The target is a NIPSNAP family protein from Shouchella clausii, or possibly one domain of it. The binder is a nanobody (VHH), and both chains are numbered sequentially.

Target sequence: MPIYEVVSGQVILSKRQEFFRLHSEILLPIMKEIKIRPKLMMFTEIGWYGRFIDVYTYENLTDYESKTNILLAHPEIESYYQKIGEAVMGSIQIEIMRDLPYASDWVNNNEREN

Starting nanobody: EVQLQASGGGLVQAGGSLRLSCAASGRILPSATMAWFRQAPGKEREFVTAIAKRFGFTSYTDSVKGRFTISRDNAKNTVYLEMNSLKPEDTAVYYCATVNGLNQDLLYYEGIYDYWGQGTQVTVSS

The two are predicted to dock like this:
């Protein structure tokens, strides 16, 4: 059963373009090489402006550990996280979540293979 | 199951230094937060510092900023607390704790941590 790493937080609004650039130019290319799959990457349209939510999907906890340990060992990752830390004002959360069994038929039917 | 072993405590004179270690065994995920709390005699256990395994992000209670440094060795699943310029007020049992996640807003809250070590005594004499 797949699991999801959900990373969320609050961006410093004056630094949001740098936040977007660091994700698009540094983080995501590394994740593509490692085959970490973003499911959703979202930023507030209306509401508490500056909130981001990134959801990555993995086959299981072992897959998560393996790929994330490779990510953490990448030579650019410490510098990337230090720079991202300067663009985020706080409220960082990391959660490991699963699909709710009662919702599976409602949520993901269009993405299932026949 | 995760097991935590805190070590490195002892008796030291005011102004001295100690290095605490917290070694973890069991399944510590890259998402983990590891923290130090302390409890002085007759007082409630209080947050000292925390580090996120994935980011190296750190947080400190105000009374230890500039004197204490938390660090991690992800290969050994171990965190360290370097304590410098120790004061008699730092006398306490120091506990390490962990959770396989991060909530930056609730780091000080004991209830978010699933696993706790036995603690190590630090005594600072004047």
């Amino acid at each position: 059963m797949p699991i999801y790493e959900v990373v969320s937080g609050q961006v410093i609004l004056s630094k949001r373009q740098e936040f977007f650039r660091l994700h698009s130019e540094i983080l995501l290319p590394i994740m593509k090489e490692i085959k970490i799959r973003p499911k959703l990457m979202m930023f507030t349209e209306i509401g508490w402006y500056g909130r981001f939510i990134d959801v990555y999907t993995y086959e299981n906890l072992t897959d998560y550990e393996s790929k994330t340990n490779i990510l953490l060992a990448h030579p650019e990752i410490e510098s990337y996280y230090q720079k991202i830390g300067e663009a985020v004002m706080g409220s960082i959360q990391i959660e490991i979540m699963r699909d709710l069994p009662y919702a599976s038929d409602w949520v993901n039917n269009n993405e299932r293979e026949n | 199951e995760v097991q935590l072993q805190a070590s490195g405590g002892g008796l030291v004179q005011a102004g001295g230094s100690l290095r605490l270690s917290c070694a973890a065994s069991g399944r510590i995920l890259p998402s983990a937060t590891m923290a130090w709390f302390r409890q002085a005699p007759g007082k409630e256990r209080e947050f000292v510092t925390a580090i996120a395994k994935r980011f190296g992000f750190t947080s400190y209670t105000d009374s230890v900023k500039g004197r204490f440094t938390i660090s991690r060795d992800n290969a050994k699943n171990t965190v360290y607390l370097e304590m410098n310029s120790l004061k008699p007020e730092d006398t306490a049992v120091y506990y390490c704790a962990t959770v396989n996640g991060l909530n930056q807003d609730l780091l000080y809250y004991e209830g978010i941590y699933d696993y706790w070590g036995q603690g190590t005594q630090v005594t600072v004499s004047s």

The site spans helices and strands of the target. The binder's CDR1 lies along the helix carrying target Leu61, Tyr64 and Glu65, CDR2 reaches target Glu5 and Tyr81, and CDR3 runs beside target Gly90 to Ile94. All structures and outcomes described here are computed, not measured. Substitutions are always in the binder, and each candidate is made from and compared with the running best, initially the starting nanobody.

## Candidate 1: F57L/L106R

Neither Phe57 in CDR2 nor Leu106 in CDR3 has a steady contact with the target. With both replaced, predicted binding is stronger, and this becomes the running best. The new side chains also lack steady contacts. Elsewhere, binder Leu29 gains target Leu61, while binder Phe55 loses target Tyr81 and Ile94. The benefit may be indirect and cannot be assigned to either substitution.

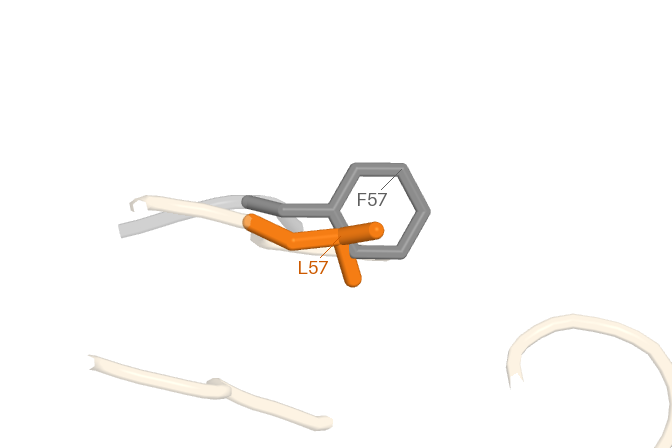
F57L, with no target residue near enough to draw; close-ups show old side chains in gray, new ones in orange and target residues in blue. The close-ups each come from a single predicted structure, whose polar contacts are dashed; the text counts only contacts that most of the models share.

## Candidate 2: R54K

Arg54 in CDR2 forms a salt bridge with target Glu5, packs against Ile94 and hydrogen-bonds to Tyr81. The lysine variant is predicted to bind better and is carried forward. It keeps the salt bridge and the Ile94 contact but gives up the bonds to Tyr81. Binder Phe55 now rests against target Tyr81, Ile84 and Ile94, suggesting that the slimmer cation lets its neighbour settle.

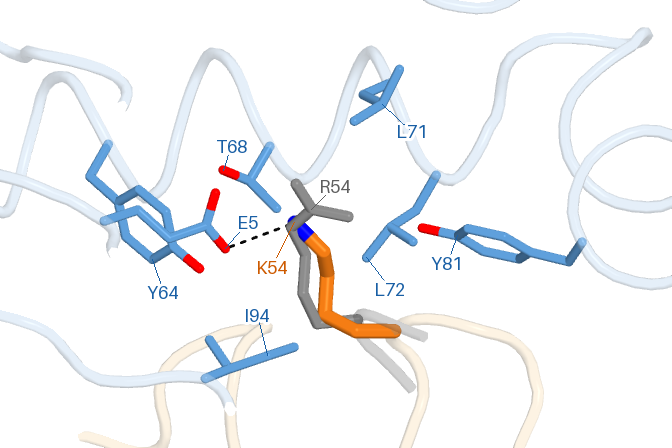
R54K with target Glu5, Tyr64, Tyr81 and Ile94.

## Candidate 3: L102F

Leu102 in CDR3 packs against target Ile92 and Ile94 and shares a backbone hydrogen bond with Ile94. With phenylalanine, predicted binding is much weaker. The ring keeps all these contacts, although binder Lys53 loses target Leu72 and binder Phe55 loses target Ile84. The contacts do not clearly explain so large a drop.

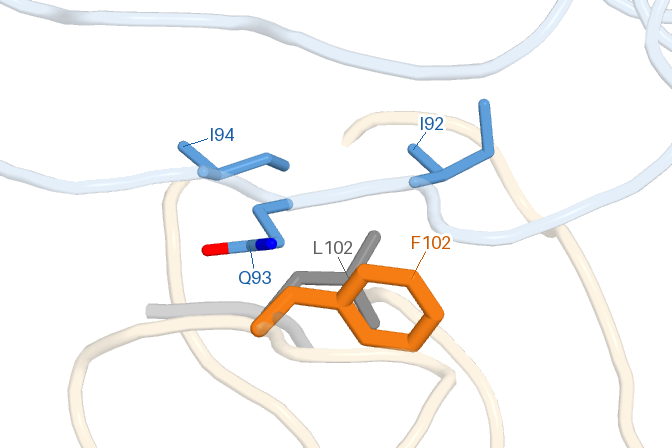
L102F with target Ile92, Gln93 and Ile94.

## Candidate 4: R27Y/L29D/F55R/G56A

In CDR1, Arg27 contacts target Leu61, Thr62 and Glu65, and Leu29 contacts Glu65. In CDR2, Phe55 fills a hydrophobic patch of the target that Gly56 only grazes. The candidate is predicted to bind far worse, and no reliable pose emerges. Plausible causes include an acid placed beside target Glu65 and a charge placed in the hydrophobic patch.

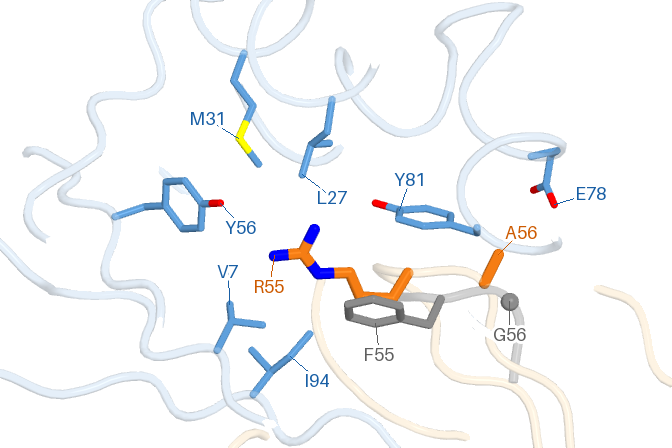
F55R/G56A with target Val7, Glu78, Tyr81 and Ile94.

## Candidate 5: L102F/N103Q

Leu102 lies against target Ile92 and Ile94, and Asn103 against target Gln93. The modelled interface deteriorates sharply. Both new residues retain their predecessors' contacts, which leaves the loss unexplained. The resemblance to candidate 3 suggests that phenylalanine is the problem in this background, and that glutamine does not rescue it.

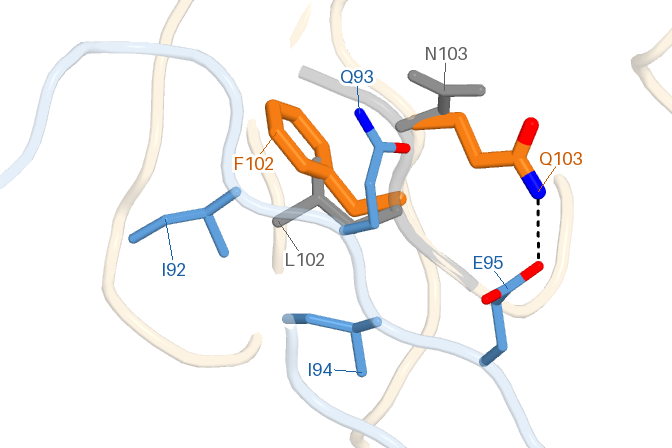
L102F/N103Q with target Ile92, Gln93, Ile94 and Glu95.

## Candidate 6: R27S/P30Y/K54I/Q104W

Arg27 and Lys54 form salt bridges with target Glu65 and Glu5, Pro30 sits on the target's Tyr64 helix, and Gln104 hydrogen-bonds to the backbone of target Ser91 and Ile92. The set is predicted to be severely damaging. Tyr30 reaches target Glu5 and Tyr81, and Ile54 meets Tyr81, but Ser27 and Trp104 scarcely make contact. The new packing probably cannot replace the lost salt bridges and backbone bonds.

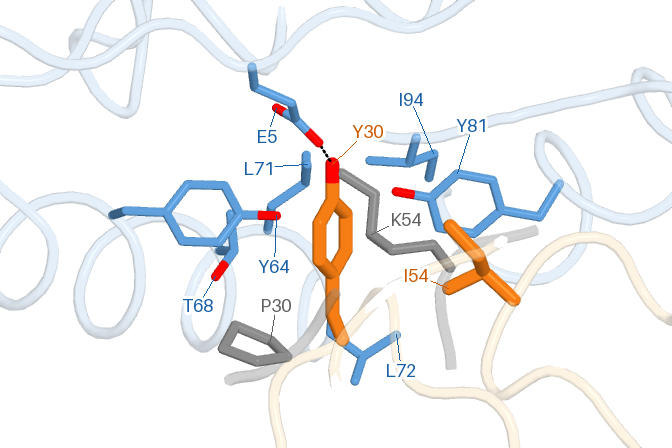
P30Y/K54I with target Glu5, Tyr64, Thr68 and Tyr81.

## Candidate 7: I28V/N100Y/Q104L/D105N

Ile28 and Asn100 only brush target Glu65 and Ile96, respectively. Gln104 bonds to the target backbone, and Asp105 rests on target Ser91. Predicted binding is far weaker, with no dependable placement of the nanobody. Leucine cannot make glutamine's side-chain hydrogen bonds, which is a likely factor, though the other substitutions may contribute.

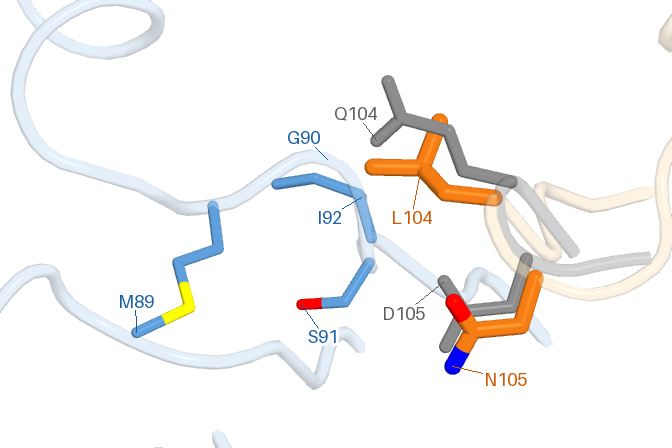
Q104L/D105N laid onto the earlier design's pose, with target Met89, Gly90, Ser91 and Ile92.

## Candidate 8: R27E/L29F/K54L/L102Y

Arg27 and Leu29 meet target Glu65, Lys54 pairs with target Glu5, and Leu102 covers target Ile92 and Ile94. This candidate is predicted to bind much more weakly, and its pose is uncertain. Neither salt bridge can survive, and Glu27 would face a like charge, so electrostatics may account for part of the loss.

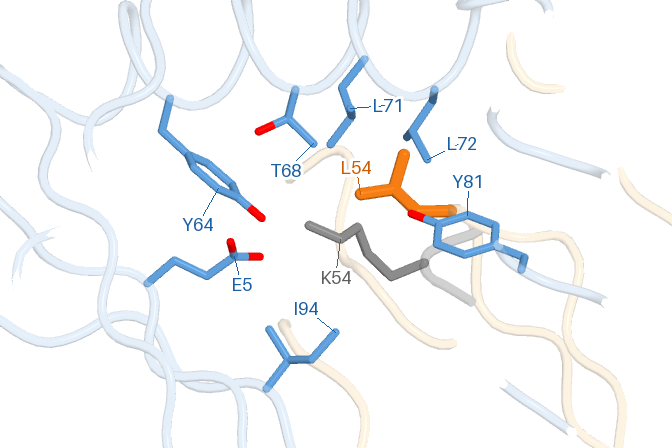
K54L laid onto the earlier design's pose, with target Glu5, Tyr64, Tyr81 and Ile94.

## Candidate 9: I28Y/F55G/G56F/Q104V

Phe55 contacts target Val7, Tyr81, Ile84, Ile92 and Ile94, while Gln104 bonds to the target backbone. Ile28 and Gly56 are marginal. The modelled interface deteriorates greatly. Phe56 packs broadly, including against target Tyr81, Ile84 and Val88, but Gly55 and Tyr28 offer little, and Val104 loses the bonds to target Ser91 and Ile92. The relocated ring apparently does not make up for what is removed.

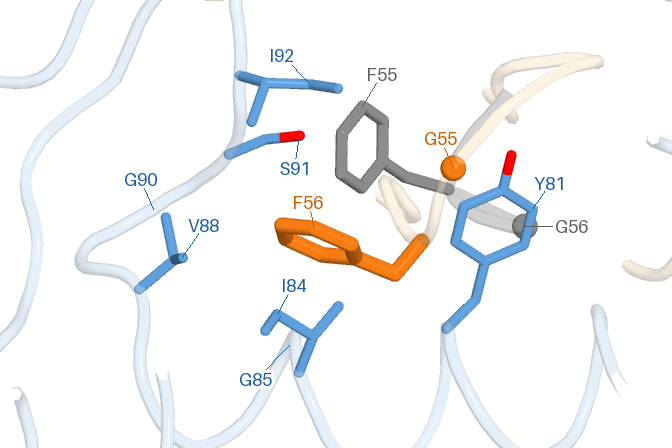
F55G/G56F with target Tyr81, Ile84, Gly85, Val88 and Ile92.

## Candidate 10: S31W/G56F

Ser31 touches target Tyr64, and Gly56 lies just within reach of target Tyr81. The pair is predicted to bind far worse. Trp31 meets target Tyr64 and Glu65, and Phe56 meets Glu78 and Tyr81, but the nanobody shifts and its Arg27 loses target Leu61 and Thr62. One or both rings may be too bulky for the original pose.

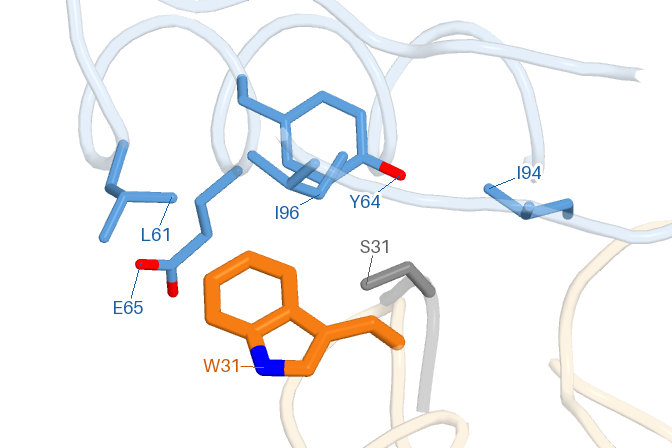
S31W with target Leu61, Tyr64, Glu65, Ile94 and Ile96.

## Candidate 11: N103Q

Asn103 packs against target Gln93. The substitution is predicted to be tolerated, with essentially no change, and the running best stands. Gln103 only skims target Ile92 and Gln93, so the original packing seems to matter little. This supports attributing the loss in candidate 5 to L102F.

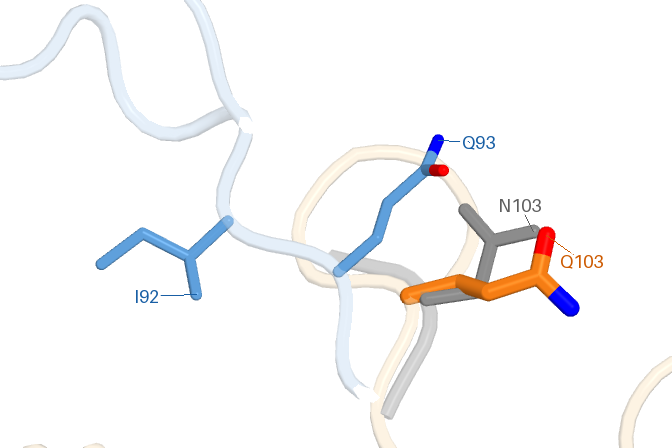
N103Q with target Ile92 and Gln93.

## Candidate 12: L57W/L102F/N103Q/Y108G

Leu57 and Tyr108 have no steady target contacts, Leu102 covers target Ile92 and Ile94, and Asn103 touches Gln93. The candidate is predicted to bind more tightly, and all four substitutions enter the running best. Trp57 hydrogen-bonds to the backbone of target Tyr81 and packs against Ile84, Gly85 and Ile92. Phe102 keeps leucine's contacts, Gln103 is marginal and Gly108 stays clear. The indole is the likeliest source of the gain, though it is not isolated here, and Phe102 may be either accommodated or outweighed.

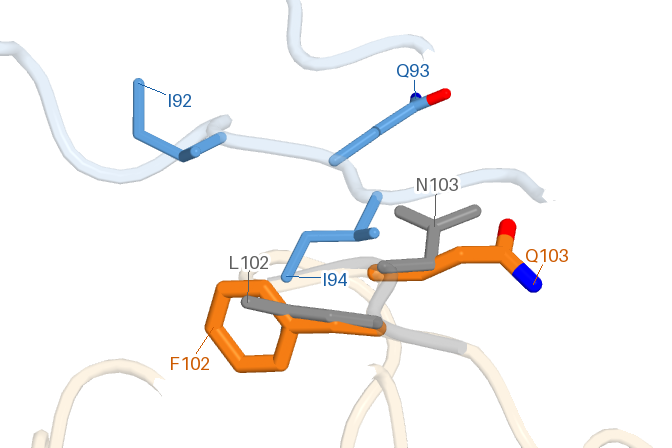
L102F/N103Q with target Ile92, Gln93 and Ile94.

## Candidate 13: P30R/Q104T

Pro30 rests on target Tyr64, Glu65 and Thr68, and Gln104 bonds to the backbone of target Ser91 and Ile92. Predicted binding falls steeply, and the complex cannot be modelled with confidence. Losing proline may loosen CDR1, and threonine may be too short to reproduce glutamine's bonds. The two effects cannot be separated.

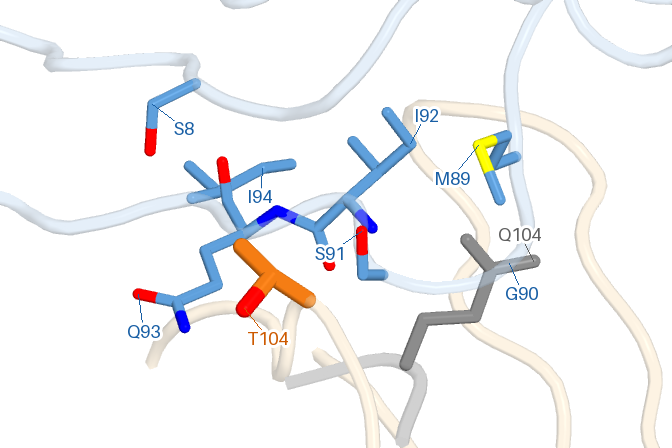
Q104T laid onto the earlier design's pose, with target Gly90, Ser91, Ile92 and Gln93.

## Candidate 14: L29F/F102V

Leu29 contacts target Leu61 and Glu65, and Phe102 spans target Ile92 and Ile94. The pair is predicted to be strongly damaging. Phe29 adds target Tyr64, while Val102 keeps the backbone bond and packing with Ile94 but no longer reaches Ile92. Binder Ser31 and Lys54 also lose target Ile94, so thinner coverage of these isoleucines is a possible cause.

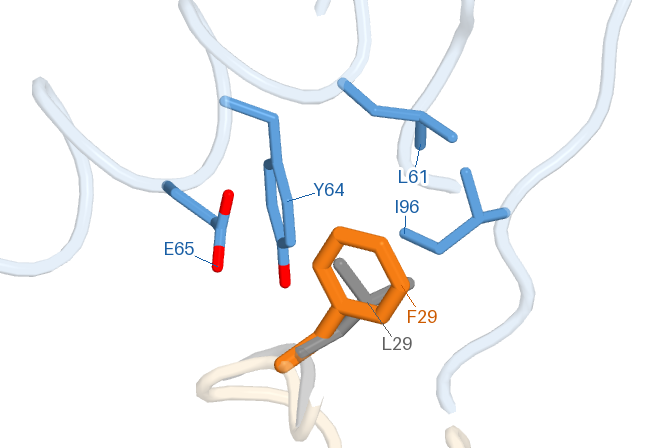
L29F with target Leu61, Tyr64, Glu65 and Ile96.

## Candidate 15: R27K/G101S

Arg27 packs against target Leu61, hydrogen-bonds to Thr62 and forms a salt bridge with Glu65. Gly101 in CDR3 grazes target Ile94. Predicted binding is about the same, and the candidate is not adopted. Lys27 retains only the salt bridge, and Ser101 remains peripheral. The charge at position 27 thus appears more important than arginine's other contacts.

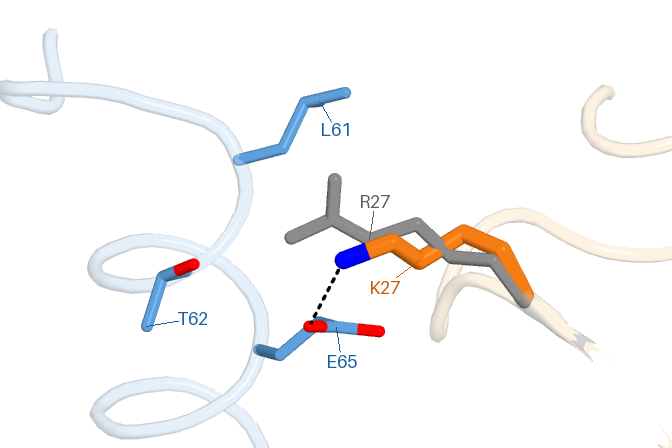
R27K with target Leu61, Thr62 and Glu65.

## Candidate 16: S31T/F55Q

Ser31 now lies against target Ile94 and Ile96, and Phe55 against Tyr81, Ile92 and Ile94. The candidate is predicted to bind far more weakly and has no trustworthy pose. A polar amide should suit the hydrophobic patch poorly, although threonine's extra methyl group could also crowd position 31.

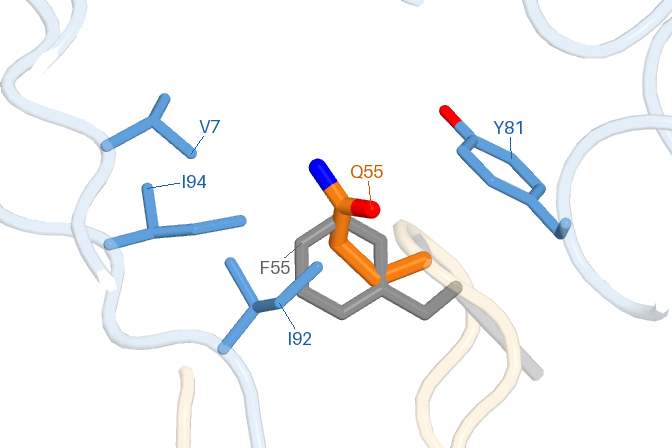
F55Q with target Val7, Tyr81, Ile92 and Ile94.

## Candidate 17: R27I/P30K/S31T/F55L

Arg27 and Pro30 hold the target helix around Glu65, while Ser31 and Phe55 both touch target Ile94. Predicted binding is much weaker, and the binding mode is unresolved. Leucine keeps position 55 hydrophobic, but the simultaneous loss of a cation and a proline from CDR1 prevents any judgement of it alone.

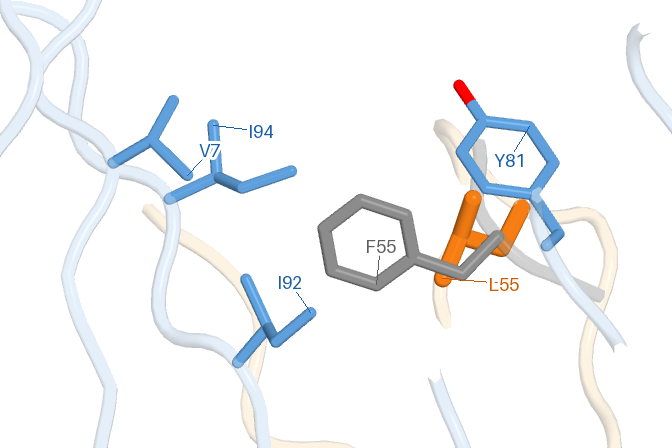
F55L with target Val7, Tyr81, Ile92 and Ile94.

## Candidate 18: W57V

Trp57 bonds to the backbone of target Tyr81 and covers Ile84, Gly85 and Ile92. With valine, the modelled interface deteriorates markedly. Val57 has no steady contact, and binder Phe55 regains target Val7 and Ile84 without offsetting the loss. This single substitution shows that the running best depends on Trp57, probably for both its reach and its hydrogen bond.

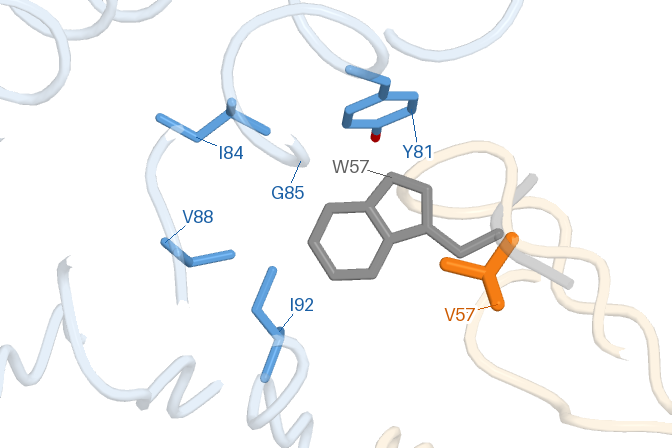
W57V with target Tyr81, Ile84, Gly85, Val88 and Ile92.

## Candidate 19: P30H/F102T

Pro30 packs against target Tyr64, Glu65 and Thr68, and Phe102 against Ile92 and Ile94. The candidate is predicted to bind far worse. His30 adds hydrogen bonds to target Glu65 and Asn69, but Thr102 loses Ile92. Binder Gln104 also loses its bonds to target Ile92, and binder Arg27 its salt bridge. These losses probably outweigh the new contacts.

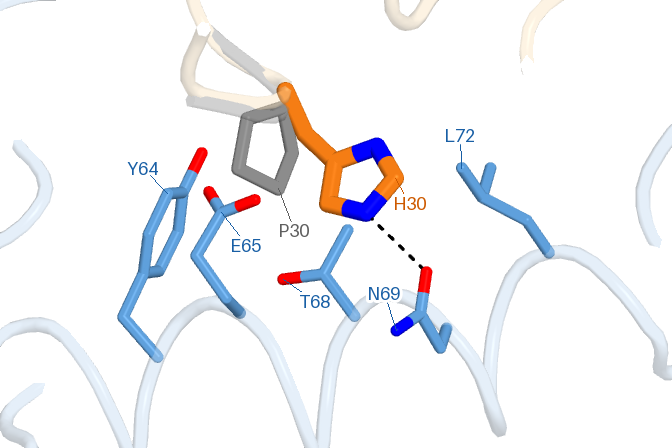
P30H with target Tyr64, Glu65, Thr68, Asn69 and Leu72.

## Final design and requirements of the site

Candidate 12 is the best overall. It has a confidently modelled interface and is predicted to bind far better than the starting nanobody, from which it differs by R54K/F57W/L102F/N103Q/L106R/Y108G.

Final nanobody: EVQLQASGGGLVQAGGSLRLSCAASGRILPSATMAWFRQAPGKEREFVTAIAKKFGWTSYTDSVKGRFTISRDNAKNTVYLEMNSLKPEDTAVYYCATVNGFQQDRLGYEGIYDYWGQGTQVTVSS

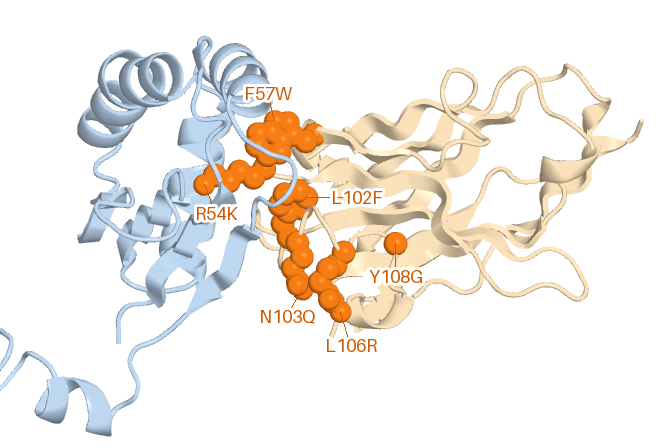
The final complex, with the target in pale blue, the binder in pale orange and side chains that differ from the start as orange spheres.

The predictions favor broad hydrophobic coverage of target Tyr81, Ile84, Ile92 and Ile94, supplied by binder Phe55, Trp57 and a large nonpolar residue at 102. At that position, leucine is preferred in the earlier background, and phenylalanine succeeds only in the combination containing Trp57. Around this core, the predictions favor cations facing the target's acids: lysine at binder position 54 for Glu5, and arginine or lysine at 27 for Glu65. They also favor keeping Gln104 bonded to the backbone of target Ser91 and Ile92, Pro30 against the helix and a small residue at 31. Position 103 accepts either amide.

Changes to avoid include removing either cation, replacing Phe55 or Gln104, shrinking residue 57 or 102, and adding bulk at 31 or 56. Of these, only W57V is tested alone, so the rest are inferences from combined substitutions.